The target is a bacterial plasmid stabilization protein, and the binder is a nanobody whose residues are numbered sequentially along its chain.

Target sequence: MNNVRFLRPAELEMLDAVRYYEIQAPGLGVKFLDKIDSAVQGIANYPEACPVLRGNIRRRLIYRFPYGLLYRIDPTEIIVLATMHLHRHPDYWLDRA

Starting nanobody: QVQLVESGGGLVQPGGRLRLSCAASGFIIRLYKMQWYRQSPGTERELVAAIGPLNSGIDYGDSVKGRFTISRDNAKTTVYLEMNSLKPEDTATYYCSAKLLDDEYWGRGTQVTVSS

Modelled complex:
């Protein structure tokens, strides 16, 4: 079974998004976190199901939110490099790879 | 604010099993790294097991690998430590901790005693 691990910048992006949505409406941050959780489970169970975005980096889109998890499959674990808002510059995460 | 309450400790014979629970509360508790530590009198606190945000990044101390399992419930508000093949050396107070950025919280601990 593949462990999924978030890089620090990806954790901070996830936390910031949860906080942002909770400010927009009570409970919305929790709903966002539920969708992230489902995406992480999907990556852990089927790491090669999501399309390759660039090089060895894949992207799992977050259902009903404008976010994606960018990740890499390493030999013993899966690394989430970014919790990316899809309207950000597409290459902003490249120094994390 | 995060609150942590450990339970499930007790007296057990060598080779036995126990399940520790850490009931955790807090607005975004699922984003916390959750850890079990243990400490015997006269020793330093030692990492037993850790589980990262959303069940990411599971790690174990060398002395418990293969015998102990950390997990969370479906809501990810309760953390478990399944302890199998218990040895007298596992006798300690077991503490639950939660960490996010600069925030770190600890429970009061639950005693595990493994003896004939």
């Amino acid at each position: 079974m593949n462990n999924v691990r978030f890089l620090r910048p990806a954790e901070l992006e996830m936390l910031d998004a949860v906080r942002y949505y909770e400010i927009q409406a009570p409970g919305l941050g929790v709903k966002f976190l539920d969708k992230i959780d489902s995406a992480v489970q999907g990556i852990a169970n089927y790491p090669e199901a999501c399309p390759v975005l660039r090089g060895n980096i894949r992207r799992r889109l977050i259902y009903r939110f404008p976010y994606g998890l960018l990740y890499r499959i390493d030999p013993t674990e899966i690394i989430v490099l970014a919790t990316m808002h899809l309207h950000r510059h597409p290459d902003y995460w490249l120094d994390r790879a | 604010q995060v609150q942590l309450v450990e339970s499930g400790g007790g007296l057990v014979q060598p080779g036995g099993r126990l399940r520790l629970s850490c009931a955790a509360s807090g607005f975004i508790i699922r984003l916390y790294k959750m850890q079990w530590y243990r400490q015997s009198p006269g020793t330093e606190r030692e990492l037993v097991a850790a589980i990262g945000p959303l069940n990411s990044g599971i790690d174990y101390g060398d002395s418990v690998k293969g015998r102990f399992t950390i997990s969370r419930d479906n809501a990810k508000t309760t953390v478990y430590l399944e302890m199998n093949s218990l040895k007298p050396e596992d006798t300690a107070t077991y503490y639950c901790s939660a960490k996010l950025l600069d925030d770190e919280y600890w429970g009061r601990g639950t005693q595990v005693t493994v003896s004939s």

The site is a largely helical face of the target, bordered by a strand. At the start, the binder's CDR1 loop lies against target Met14, Leu15, Val18, Glu22 and Leu33, with binder Arg30 forming salt bridges to target Asp34 and Asp37. CDR2 reaches from the helix carrying target Ile36 to the strand at Val4, and CDR3 rests on target Leu15.

All structures and outcomes here are computed, and none has been confirmed by experiment. Each design is compared with the incumbent, the best design so far, and mutations always refer to the binder.

What happens with S56F in CDR2 and L101Y in CDR3?

Result: The design ranks far worse. Binder Ser56 sits against target Val4 and binder Leu101 against target Leu15, but the variant has no reliably predicted pose. Either aromatic ring might crowd its surroundings.

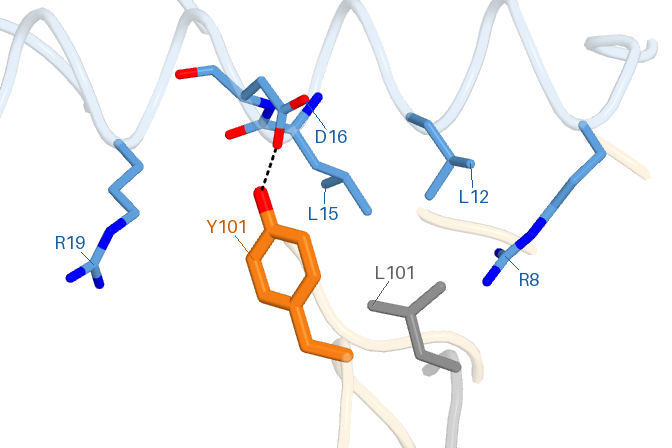
L101Y beside target Leu15, Asp16 and Arg19, with the old side chain gray, the new one orange and target residues blue. Only one of the repeated predictions is pictured each time, with dashes for its possible hydrogen bonds; the text follows the consensus of the predictions, so the two can differ.

How does D103E in CDR3 fare?

Result: The ranking is essentially unchanged. Neither acid makes lasting contact with the target in this pose, so the extra length appears to have nothing to act on.

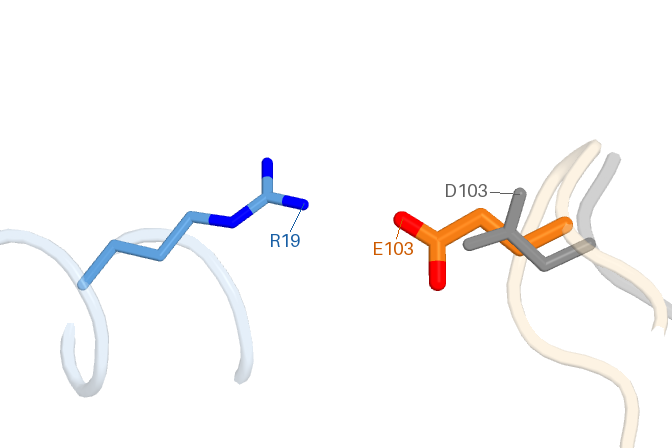
D103E near target Arg19.

What does Y32F in CDR1 do?

Result: It ranks level with the incumbent. The mutation removes a hydroxyl from a ring that stays clear of the target in both designs.

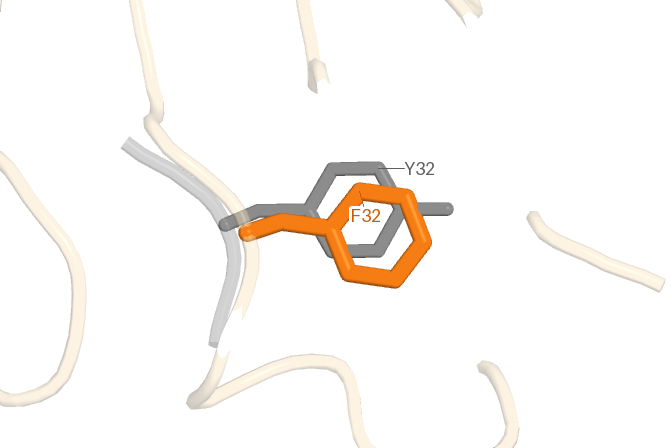
Y32F, with no target residue close enough to draw.

What about I28V in CDR1 together with P53V in CDR2?

Result: The design outperforms the incumbent in silico by a wide margin, and both mutations are kept. Binder Pro53 only grazes target Glu11, whereas Val53 packs against target Leu33. Binder position 28 stays peripheral, brushing target Glu22 and Val30 in place of Leu15 and Val18.

The pose also shifts. Binder Leu31 trades target Met14 and Leu33 for Glu22 and Gly29, binder Arg30 gains target Val30, and binder Phe27 leaves target Glu22. New hydrophobic packing and a backbone freed from proline may help, but neither mutation can be credited alone.

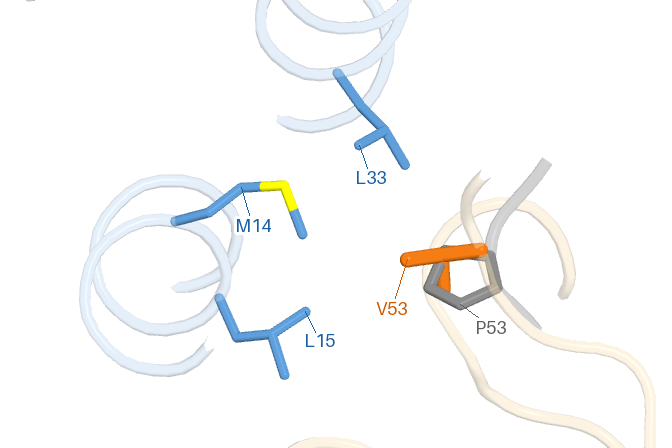
P53V with target Met14, Leu15 and Leu33.

How does CDR3 respond to L101P with D103E?

Result: This design ranks far worse. In the incumbent, binder Leu101 now spans target Leu15, Asp16 and Arg19, while proline reaches Leu12 and Leu15. Either acid at binder position 103 pairs with target Arg19. The pose moves, and binder Arg30 loses its salt bridge to target Asp37. Proline's restricted backbone is a plausible cause, though it is not tested alone.

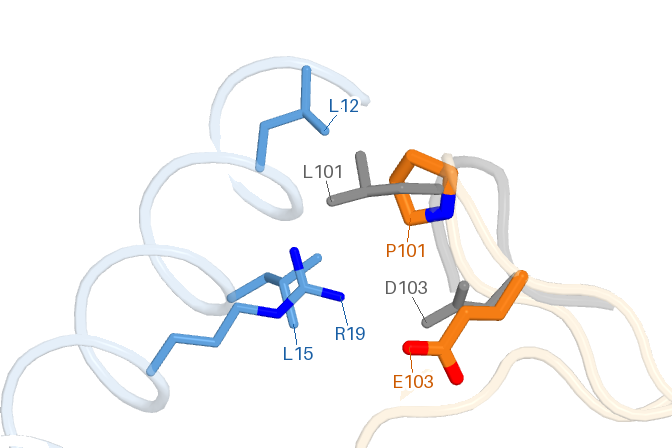
L101P and D103E with target Leu12, Leu15 and Arg19.

What follows from L54F in CDR2 and L101M in CDR3?

Result: The pair underperforms badly in silico. Binder Leu54 nestles against target Phe6 and Met14, and binder Leu101 covers the helix around target Leu15. The replacements are still hydrophobic, yet no dependable pose emerges, suggesting that shape matters at one or both positions.

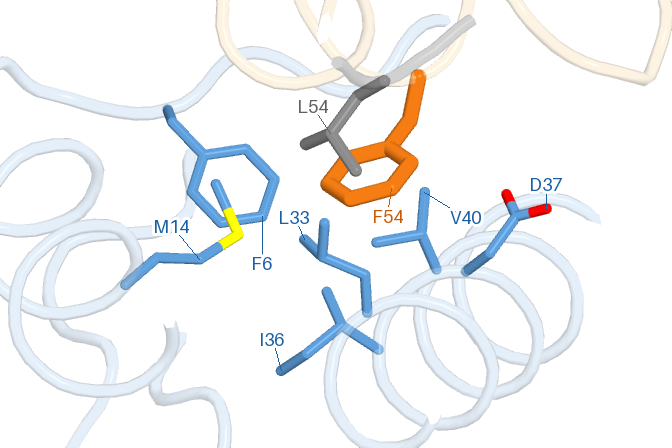
L54F among target Phe6, Met14, Leu33 and Ile36.

How does the combination of L31F, V53K and L100N, spread across the CDRs, fare?

Result: It ranks far below the incumbent, and the model cannot place it with confidence. Binder Leu31 originally lies against target Val18, Glu22, Gly29 and Val30, binder Val53 against target Leu33, and binder Leu100 against target Leu15. Added bulk, charge or polarity could each disturb this mostly nonpolar packing.

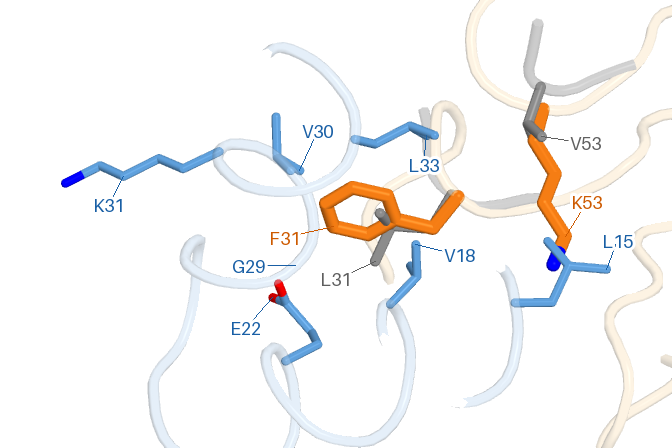
L31F and V53K near target Val18, Val30 and Leu33.

What do L100F and L101I do in CDR3?

Result: The design underperforms by a large margin in silico. Binder Phe100 lies on target Val18, Arg19 and Glu22 instead of Leu15, and binder Ile101 retains only target Arg19. Binder Val53 gains target Met14, but binder Arg30 and Leu31 lose packing. Giving up CDR3's hold on target Leu15 may be part of the cost.

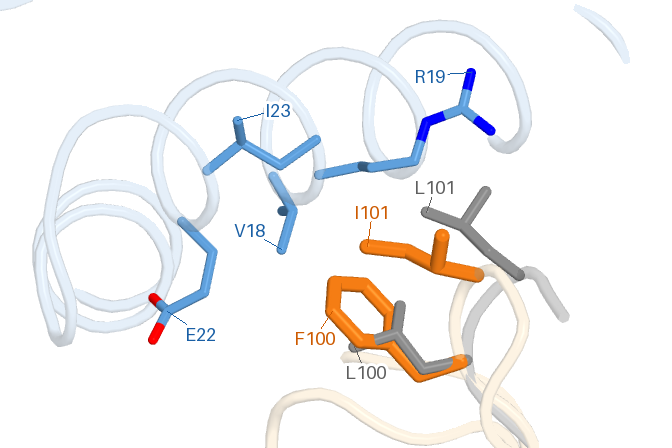
L100F and L101I with target Val18, Arg19 and Glu22.

And L101K by itself?

Result: It ranks far worse, with no trustworthy pose. This isolates binder Leu101 as important in the predictions. Lysine could in principle pair with target Asp16, but it probably covers target Leu15 poorly and brings positive charge near target Arg19.

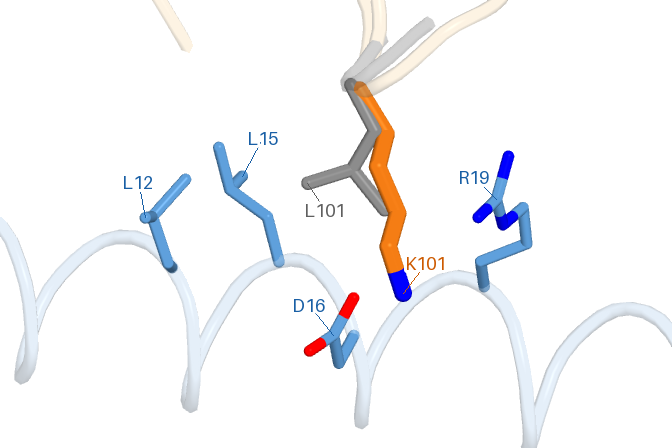
L101K beside target Leu15, Asp16 and Arg19.

What does N55S in CDR2 do?

Result: The design ranks better and becomes the incumbent. Binder Asn55 scarcely reaches target Asp37. Ser55 hydrogen bonds to target Asp37 and Gln41, and adds a backbone hydrogen bond to Asp37. Binder Leu54 also gains packing on target Asp37, although binder Asp103 loses its salt bridge to target Arg19. The small hydroxyl side chain seems to let the loop settle against this polar patch.

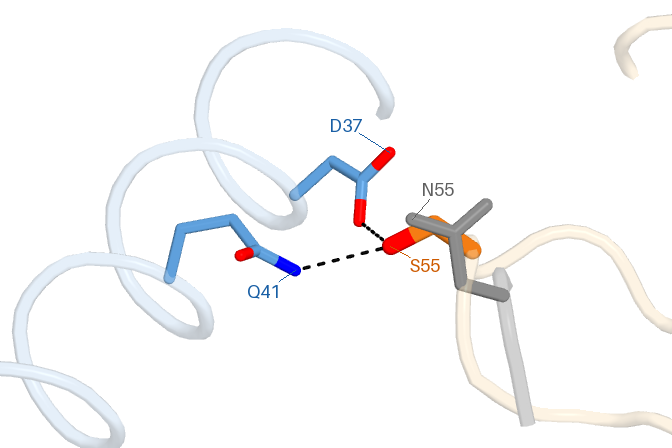
N55S with target Asp37 and Gln41.

How do I58T in CDR2 and D102E in CDR3 fare together?

Result: The ranking holds steady, so neither is kept. Binder position 58 makes no lasting target contact with either residue. Binder Glu102 forms a salt bridge with target Arg19, which the shorter Asp102 only brushes, but no overall gain follows.

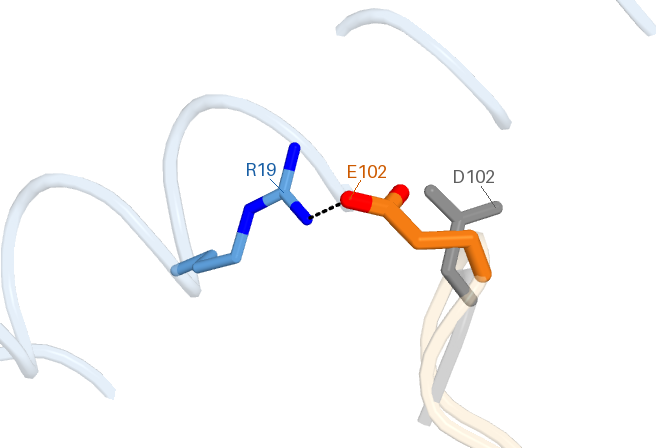
D102E with target Arg19.

What comes of I29F in CDR1 with V53F and S55N in CDR2?

Result: The design ranks far worse, and its pose is uncertain. Binder Ile29 has no stable target contact to lose. However, the mutations also replace binder Val53 on target Leu33 with a bulky ring and remove the serine that bonds to target Asp37 and Gln41, making CDR2 the likelier source of trouble.

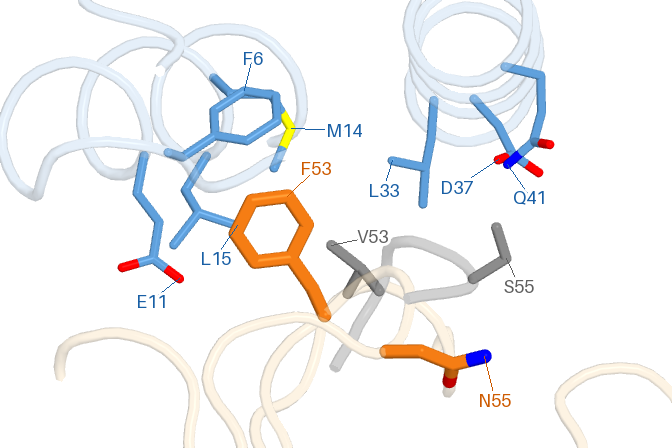
V53F and S55N near target Leu33, Asp37 and Gln41.

What happens when Y32F and I58T are combined?

Result: Together they underperform heavily in silico, although each has appeared in a neutral design. Binder position 32 remains out of contact, and binder Thr58 just skims target Asn3. Elsewhere, binder Leu31 exchanges target Glu22 and Gly29 for Leu33, and binder Arg30 loses target Val30. The mutated residues' own contacts do not explain the drop.

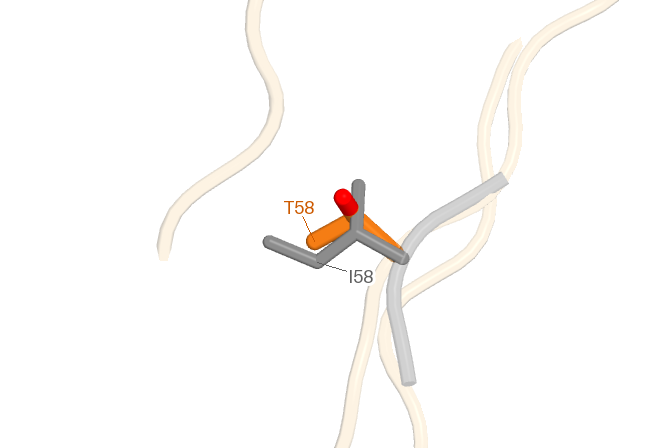
I58T, with no target residue close enough to draw.

What does D102E do alone?

Result: It ranks about the same as the incumbent and is not adopted. Binder Glu102 again reaches target Arg19. Surface salt bridges often gain little over interactions with water, which may be the case here.

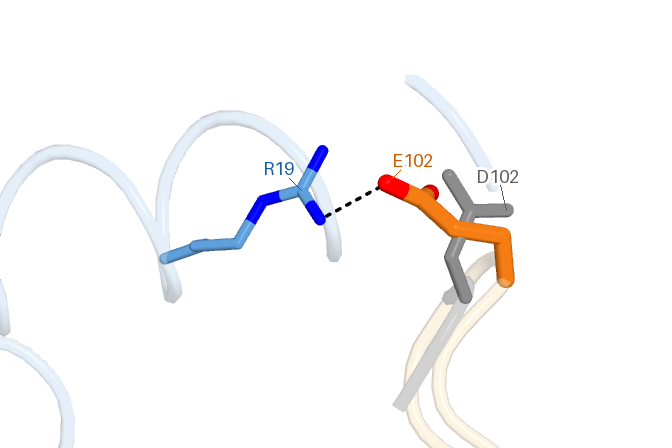
D102E beside target Arg19.

How does S55Y in CDR2 compare?

Result: The design ranks worse. Binder Tyr55 packs against target Phe6 and Val40 and still hydrogen bonds to Asp37, but it lacks serine's backbone bond and its link to target Gln41. Other binder residues pick up packing, while binder Arg30 loses target Val30 and its salt bridge to Asp37. The extra hydrophobic contact apparently cannot replace the polar network.

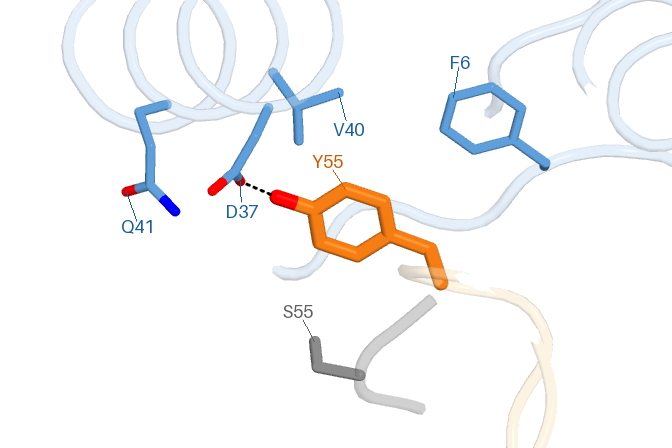
S55Y with target Phe6, Asp37, Val40 and Gln41.

What about I29F and L31I in CDR1, together with D102E?

Result: The design outperforms the incumbent in silico, and all three mutations are kept. Binder Ile31 retains target Val18, Glu22 and Val30 while swapping Gly29 for the more hydrophobic Leu33. Binder Val28 now packs against target Glu22, and binder Glu102 pairs with target Arg19. Since D102E is neutral alone and binder Phe29 makes no lasting target contact, L31I is a plausible contributor, but an indirect or combined effect remains possible.

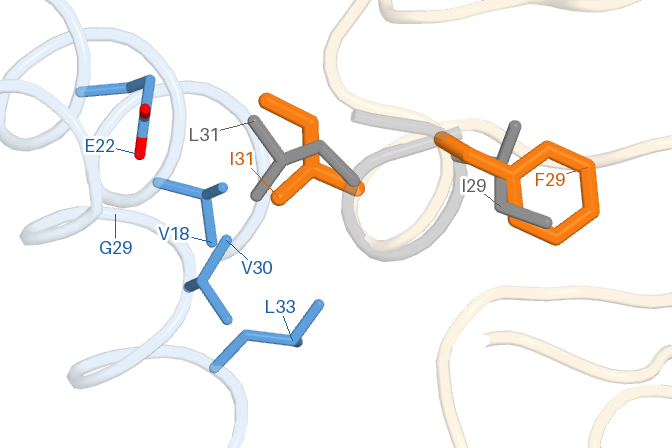
L31I and I29F with target Val18, Glu22, Val30 and Leu33.

This design is the overall best. It carries I28V, I29F, L31I, P53V, N55S and D102E, ranks far better than the start, and has a confidently predicted interface.

Final nanobody: QVQLVESGGGLVQPGGRLRLSCAASGFVFRIYKMQWYRQSPGTERELVAAIGVLSSGIDYGDSVKGRFTISRDNAKTTVYLEMNSLKPEDTATYYCSAKLLEDEYWGRGTQVTVSS

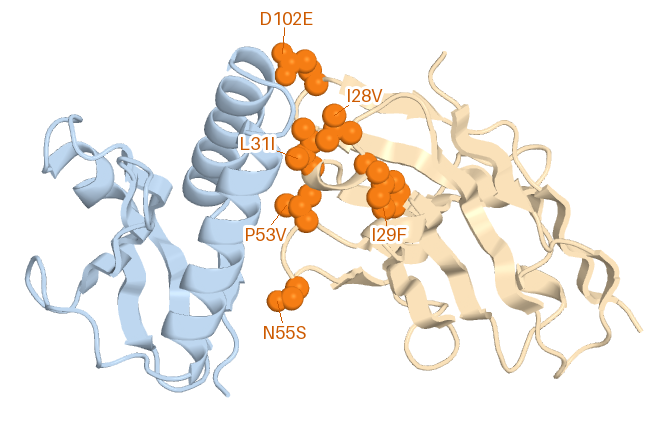
The final complex, with the target pale blue, the binder pale orange and side chains that differ from the start as orange spheres.

Against this target, the predictions favor aliphatic side chains on the hydrophobic face. Binder Ile31 and Val53 meet at target Leu33, with Ile31 also covering target Val18 and Val30. Binder Leu54 fits against target Phe6, Met14 and Ile36, while binder Leu100 and Leu101 cover target Leu15. Of these, only Leu101 is tested by a lone mutation.

At the polar edge, the favored designs keep binder Arg30 paired with target Asp34 and Asp37, and place a small serine at binder position 55 to hydrogen bond with target Asp37 and Gln41. Glutamate at binder position 102 reaches target Arg19 but brings no predicted gain alone.

The predictions argue against lysine at binder position 101 and against tyrosine or asparagine at 55. Aromatic rings at binder positions 31, 53, 54, 100 and 101 appear only in much lower-ranked designs, though always alongside other mutations. Even changes that look harmless need checking in combination, as Y32F with I58T shows.